Student: The target is a C_GCAxxG_C_C family protein from Chloroflexota, or possibly one domain of it.

Its sequence is: MNSDPSIRARELFETTGFYCAESVLLAVAEHLNIHSELIPRIASGFCSGMARTGGMCGAVSGGIMAIGLAMGRNAPTDDLDPCYQAVRAFLNRFSAQYQALSCLELTGVHLGTLEGQVAFQAKGQIKLCADYVGNATRLVVEIIGDKIR

The starting minibinder, 93 residues long, is: DVEELFKLSEKILEEVAEELSKKYKNVKAVSLLFGKRIQLSIAYDKKAYTFEIMKFPGYVIIEVNGKQIKAEASSAEEAAEIFKRKLKELVSQ

Where do the two meet?

Tutor: The binder lays its strands across a site made of helices and loops. One side is the target's stretch from Phe13 to Tyr19, with its Arg52 nearby. The other is a helical surface that includes its Gln117, Val118, Gln121 and Ile126. All the structures and binding effects we discuss are predicted by computation, and none is measured in a laboratory.

Every substitution is in the binder, and each mutant is compared with the baseline, meaning the best design so far.

Student: What happens with tyrosine in place of Glu63?

Tutor: Glu63, on the fourth strand, hydrogen bonds to target Tyr19 and forms a salt bridge with target Arg52. The mutant shows a predicted gain and becomes the baseline. Tyrosine gives up those polar links and rests against Tyr19, which suggests that aromatic packing is worth more here than the charge pair.

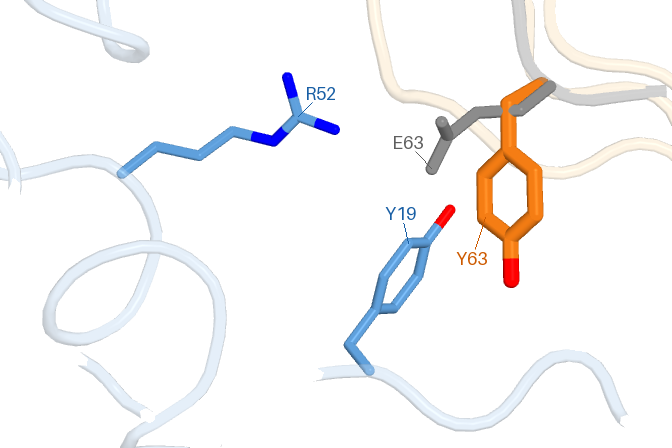
Tyrosine (orange) in place of Glu63 (gray), with target Tyr19 and Arg52 in blue. Each close-up shows one of several predicted models, with close polar atoms joined by dashes; the discussion ignores those that don't recur across predictions.

Student: How about aspartate in place of Arg37?

Tutor: From the second strand, Arg37 hydrogen bonds to the target backbone at Phe13, Gly17 and Phe18. It also lies against Gly17 and Tyr19 and hydrogen bonds to the latter. The predicted loss is large, and the mutant cannot be placed reliably on the target. A short, negative side chain presumably cannot replace arginine as a donor to backbone carbonyls.

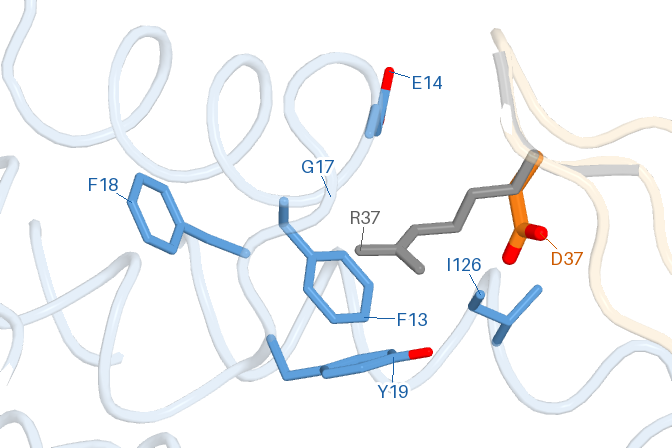
Aspartate in place of Arg37, overlaid on the baseline pose near target Phe13, Gly17, Phe18 and Tyr19.

Student: And alanine in place of Arg37?

Tutor: This removes the same links to the target loop and also brings a large predicted loss. Again, no trustworthy binding arrangement emerges. Since alanine is neutral, the likely problem in both mutants is the missing arginine, beyond any harm from a negative charge.

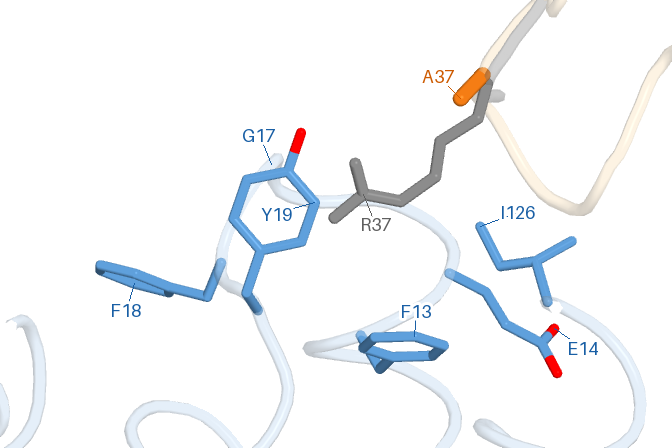
Alanine in place of Arg37, overlaid on the baseline pose near target Phe13, Gly17, Phe18 and Tyr19.

Student: What does phenylalanine in place of Ala48 do?

Tutor: Ala48, on the third strand, only grazes target Leu114 and Val118. There is a predicted gain, so Phe48 joins Tyr63 in the baseline. The ring covers target Leu114, Glu115 and Val118. Elsewhere, binder Ser41 meets Val118, while binder Phe56 leaves target Thr16. The larger side chain probably buries a nonpolar patch that alanine can hardly reach.

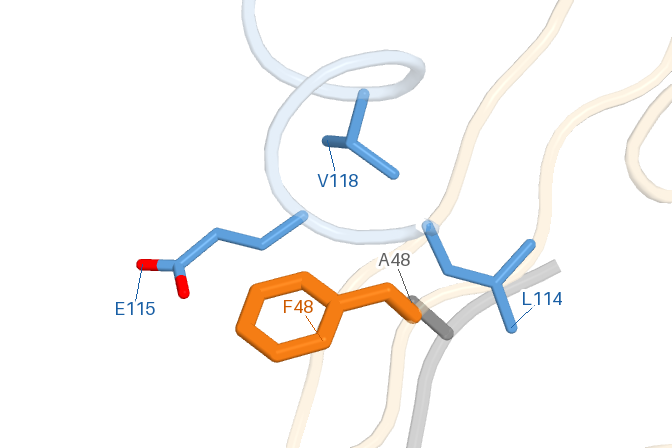
Phenylalanine in place of Ala48, with target Leu114, Glu115 and Val118.

Student: What about tryptophan in place of Gly66?

Tutor: This loop glycine has only marginal contact with target Arg52 and Gln117. Predicted binding is essentially unchanged, and the baseline keeps glycine. Tryptophan does reach target Arg52, Gly112, Thr113 and Leu114, and binder Val30 picks up target Gln121, so added contact alone need not improve a design.

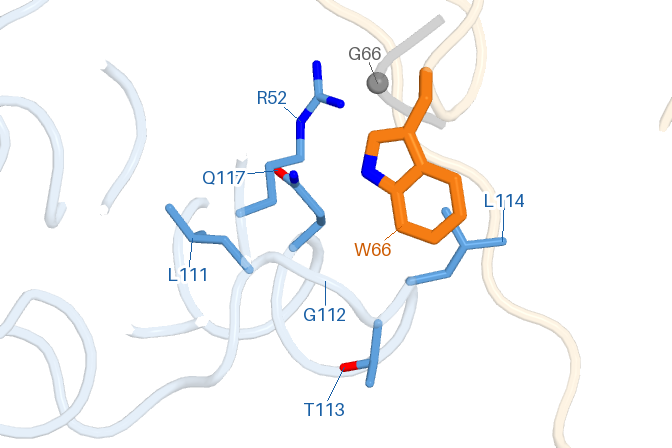
Tryptophan in place of Gly66, with target Arg52, Gly112, Thr113, Leu114 and Gln117.

Student: Suppose we have arginine in place of Phe48?

Tutor: Phe48 sits over target Leu114, Glu115 and Val118, and replacing it this way gives a large predicted loss. Arginine touches the same residues, but binder Ser41 loses Val118, and binder Leu40 loses a backbone hydrogen bond to target Gln121. A charged group seems poorly suited to this largely nonpolar patch, even with a glutamate close by.

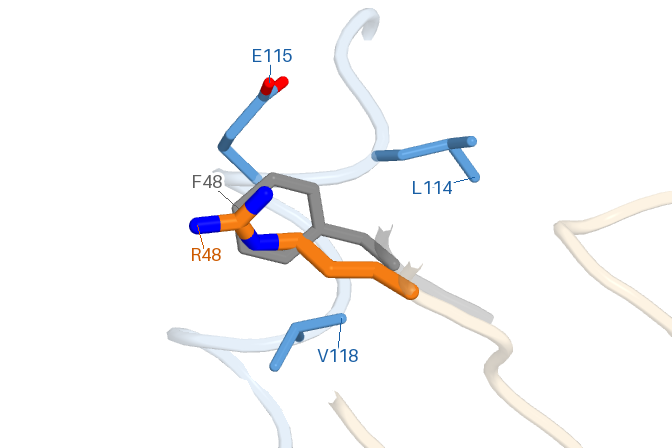
Arginine in place of Phe48, with target Leu114, Glu115 and Val118.

Student: What of tryptophan in place of Leu32 together with histidine in place of Phe48?

Tutor: Leu32, on the first strand, just brushes target Gly124, Ile126 and Lys127, while Phe48 covers the patch we just discussed. The pair produces a large predicted loss. Tryptophan presses against Gly124 and Lys127, and histidine retains phenylalanine's partners. Either the added bulk or the more polar ring could be responsible, and this mutant cannot separate them.

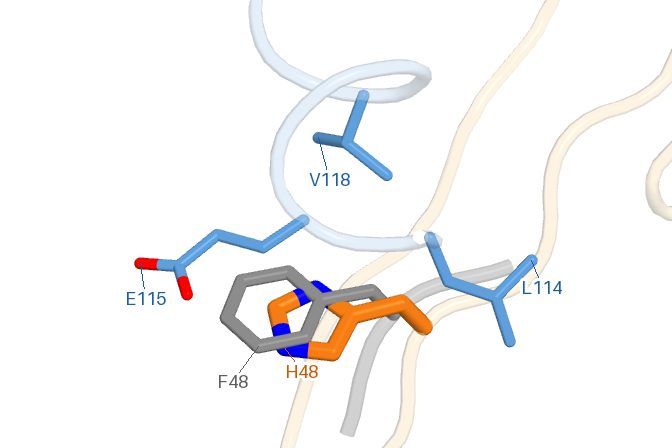
Histidine in place of Phe48, with target Leu114, Glu115 and Val118.

Student: How does serine in place of Asn65 fare?

Tutor: Asn65 lies in a loop, against target Leu114. A large predicted loss follows. Serine scarcely reaches target Leu114 and Gln117, and target Thr16 trades contact with binder Met54 for binder Phe56. Asparagine's particular shape and polarity may help hold this loop in position.

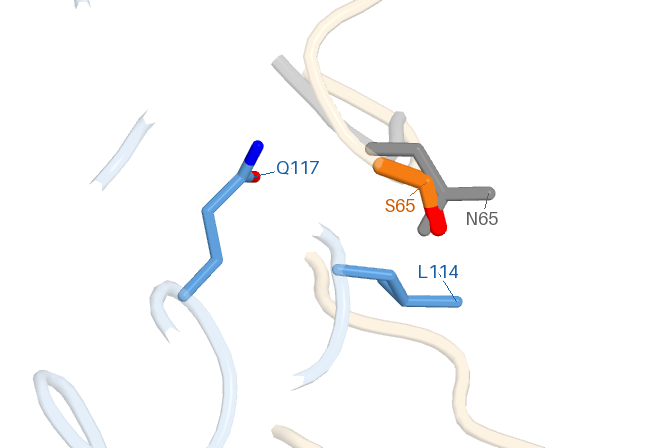
Serine in place of Asn65, with target Leu114 and Gln117.

Student: And phenylalanine in place of Tyr49?

Tutor: Tyr49, on the third strand, makes only glancing contact with target Val118. The prediction stays about level, so tyrosine remains. Phenylalanine is just as peripheral, suggesting that the hydroxyl contributes little to the interface.

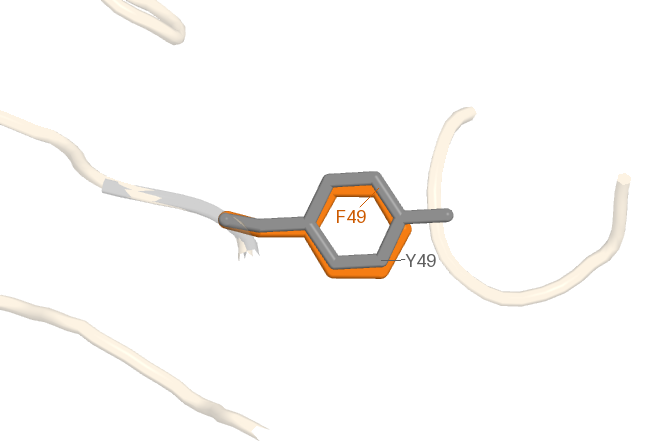
Phenylalanine in place of Tyr49, with no target residue near enough to be drawn.

Student: What comes of isoleucine in place of the binder's Glu52?

Tutor: That third-strand glutamate hydrogen bonds to target Tyr19. The mutant suffers a large predicted loss. Isoleucine only skims target Tyr19 and Gln121. Although binder Val30 gains contact with Gln121, the Leu40 backbone bond to it disappears, and binder Met54 leaves target Thr16. The tyrosine hydroxyl probably needs a polar partner here.

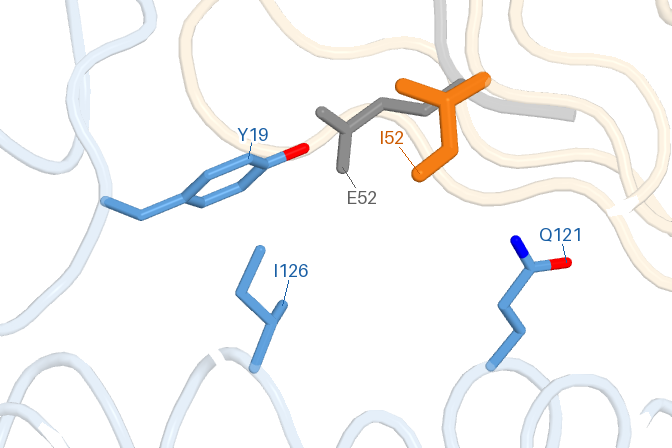
Isoleucine in place of binder Glu52, with target Tyr19, Gln121 and Ile126.

Student: What about phenylalanine in place of Arg37?

Tutor: Arg37 is the residue bonded to the target's backbone and Tyr19. The result is a large predicted loss, with no dependable placement of the binder. Taken with aspartate and alanine, this implies that bulk cannot stand in for arginine's combination of reach, charge and hydrogen bond donors.

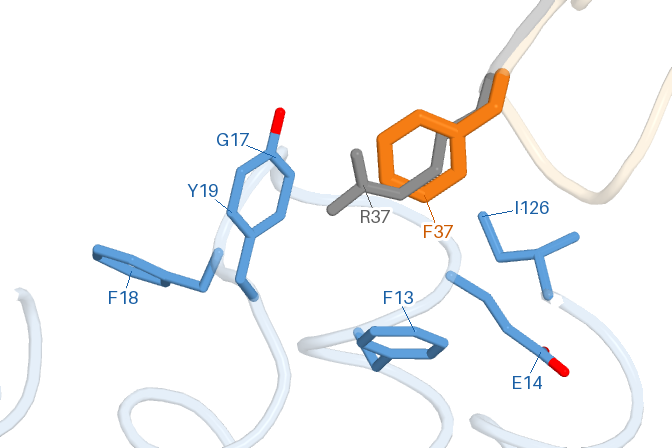
Phenylalanine in place of Arg37, with target Phe13, Gly17, Phe18 and Tyr19.

Student: And tryptophan in place of Leu32 by itself?

Tutor: Leucine lightly touches target Gly124, Ile126 and Lys127. Even alone, this substitution causes a large predicted loss. Tryptophan lies against Gly124 and Lys127, and the bond from binder Leu40 to target Gln121 is lost, perhaps because the ring wedges the surfaces apart. That could account for the earlier paired result, leaving histidine's own effect unknown.

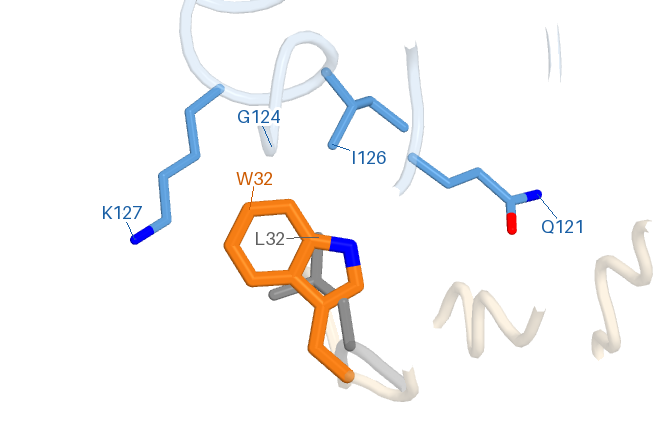
Tryptophan in place of Leu32, with target Gln121, Gly124, Ile126 and Lys127.

Student: What follows from leucine in place of Gly35?

Tutor: Gly35 is a loop residue at the fringe of target Glu14. This one is a predicted loss. Leucine makes fuller contact with Glu14, and binder Val30 and Phe56 gain contacts too. However, hydrogen bonds vanish from binder Lys36, Arg37 and Leu40 to target Glu14, Gly17 and Gln121, respectively. Glycine likely permits a turn that keeps those bonds aligned.

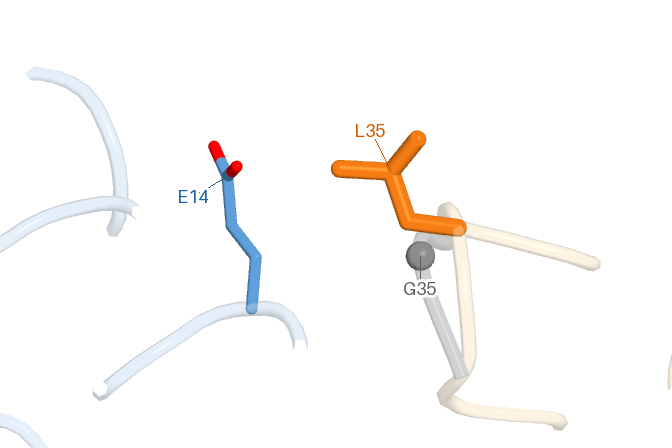
Leucine in place of Gly35, with target Glu14.

Student: How about arginine in place of Met54?

Tutor: Met54, on the third strand, rests along target Thr15, Thr16 and Gly17. Here the predicted loss is large. Arginine touches Thr16 and hydrogen bonds to the backbone of Thr15 and Thr16, but binder Arg37 loses its bond to target Tyr19, and binder Leu40 its bond to target Gln121. The new bonds may come at the cost of disturbing the wider interface.

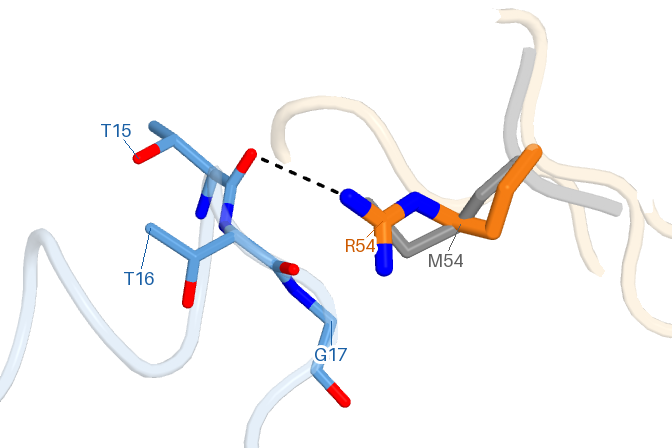
Arginine in place of Met54, with target Thr15, Thr16 and Gly17.

Student: What does tyrosine in place of Asn65 give?

Tutor: The asparagine leans on target Leu114, and the change brings a large predicted loss. Tyrosine leans on Leu114 too, so the contacts do not explain it. With both a smaller and a larger residue disfavored, a role for asparagine in shaping the loop is plausible.

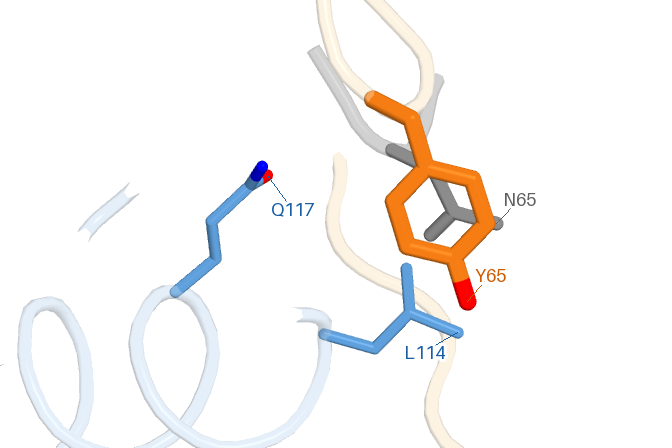
Tyrosine in place of Asn65, with target Leu114 and Gln117.

Student: And valine in place of Leu40?

Tutor: Leu40, on the second strand, bonds to target Gln121 through its backbone. Valine yields a predicted loss. The bond survives, and binder Phe56 gains contact with target Thr16, so the interface offers no clear cause. The side chain may matter for packing within the binder.

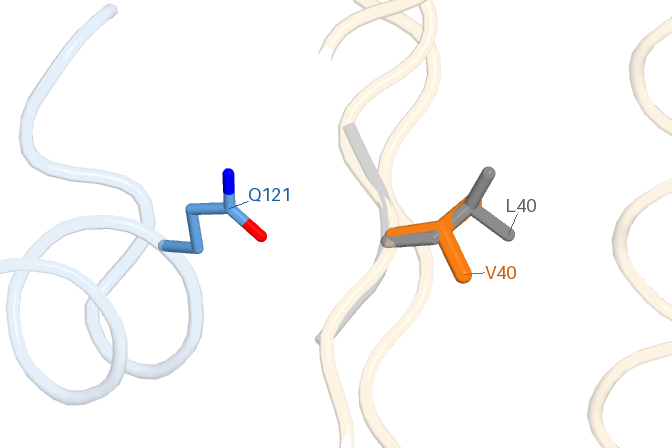
Valine in place of Leu40, with target Gln121.

Student: What happens with tyrosine in place of Val30 plus alanine in place of Thr50?

Tutor: Val30, on the first strand, touches target Ala122. Thr50, on the third, hydrogen bonds to target Gln117 and sits against Gln117, Val118 and Gln121. Together the substitutions give a predicted gain, and both enter the baseline. Tyrosine spans target Val118 and Ala122, while alanine keeps contact with Gln117 and Val118 without the hydrogen bond. Binder Leu32 also settles against target Lys127, and binder Ser41 against target Gln121. Enlarging one residue while trimming another may let the sheet fit more closely, but neither can be credited alone.

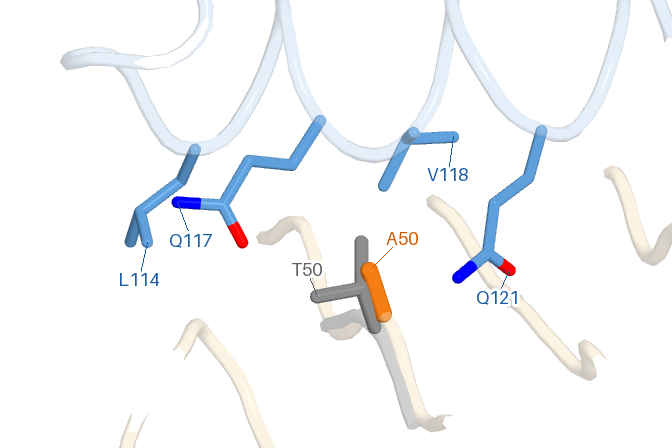
Alanine in place of Thr50, with target Leu114, Gln117, Val118 and Gln121.

Student: What about asparagine in place of Lys36 with glycine in place of Phe48?

Tutor: Lys36, in a loop, shares a backbone-to-backbone hydrogen bond with target Glu14 and touches target Thr15. Phe48 covers target Leu114, Glu115 and Val118. The outcome is a predicted loss, so the baseline stands. Asparagine preserves lysine's contacts, whereas glycine hardly reaches Leu114 and Val118, and binder Met54 parts from target Thr15 and Thr16. Removing the ring is a plausible cause, though the two effects are not isolated.

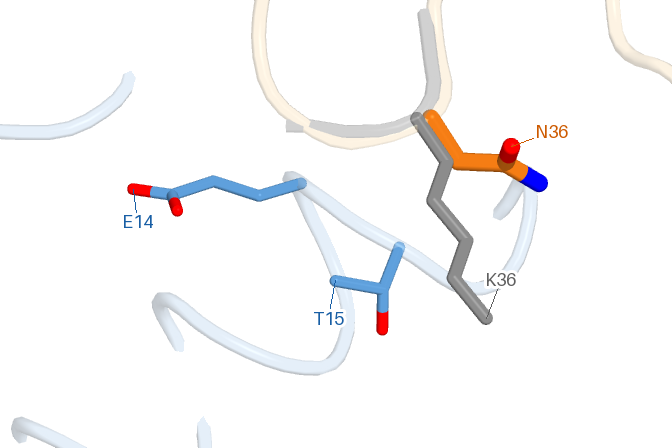
Asparagine in place of Lys36, with target Glu14 and Thr15.

Student: Which design is best overall?

Tutor: The one carrying Tyr30, Phe48, Ala50 and Tyr63. It shows a large predicted gain over the start, with a confidently modelled interface.

Its sequence is: DVEELFKLSEKILEEVAEELSKKYKNVKAYSLLFGKRIQLSIAYDKKFYAFEIMKFPGYVIIYVNGKQIKAEASSAEEAAEIFKRKLKELVSQ

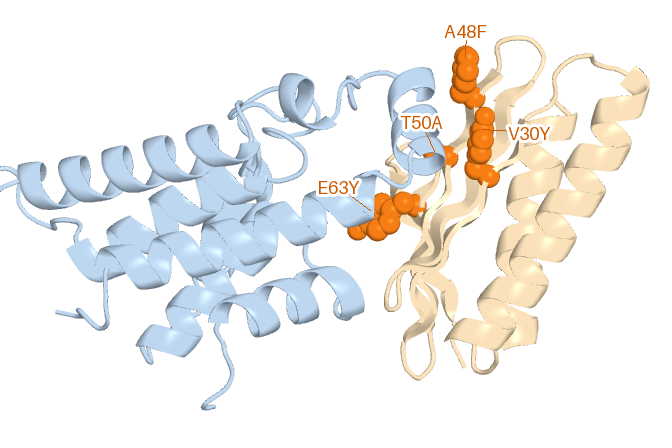
The whole final complex, with the target pale blue, the binder pale orange and side chains that differ from the start as orange spheres.

Student: So what does this target want from a binder?

Tutor: At the target loop around Gly17 and Tyr19, the predictions favor binder Arg37 to bond with the backbone, Glu52 as a polar partner for the tyrosine, and uncharged Met54 alongside. They prefer tyrosine to glutamate at binder position 63, although it is not among the final design's clear contacts.

On the helical side, they favor a nonpolar ring at binder position 48, over target Leu114 and Val118, and the binder pair Tyr30 and Ala50. Target Gln121 hydrogen bonds with binder Ser41 and the backbones of Leu40 and Phe51. Binder Phe34 bridges the two sides of the site, though no mutant tests it.

The predictions argue against replacing the binder's Arg37, putting arginine at its positions 48 or 54, or crowding position 32 with tryptophan. They also favor leaving its Gly35, Leu40 and Asn65 alone. Extra contact appears to help only when it suits the local surface and preserves the hydrogen bonds that position the binder.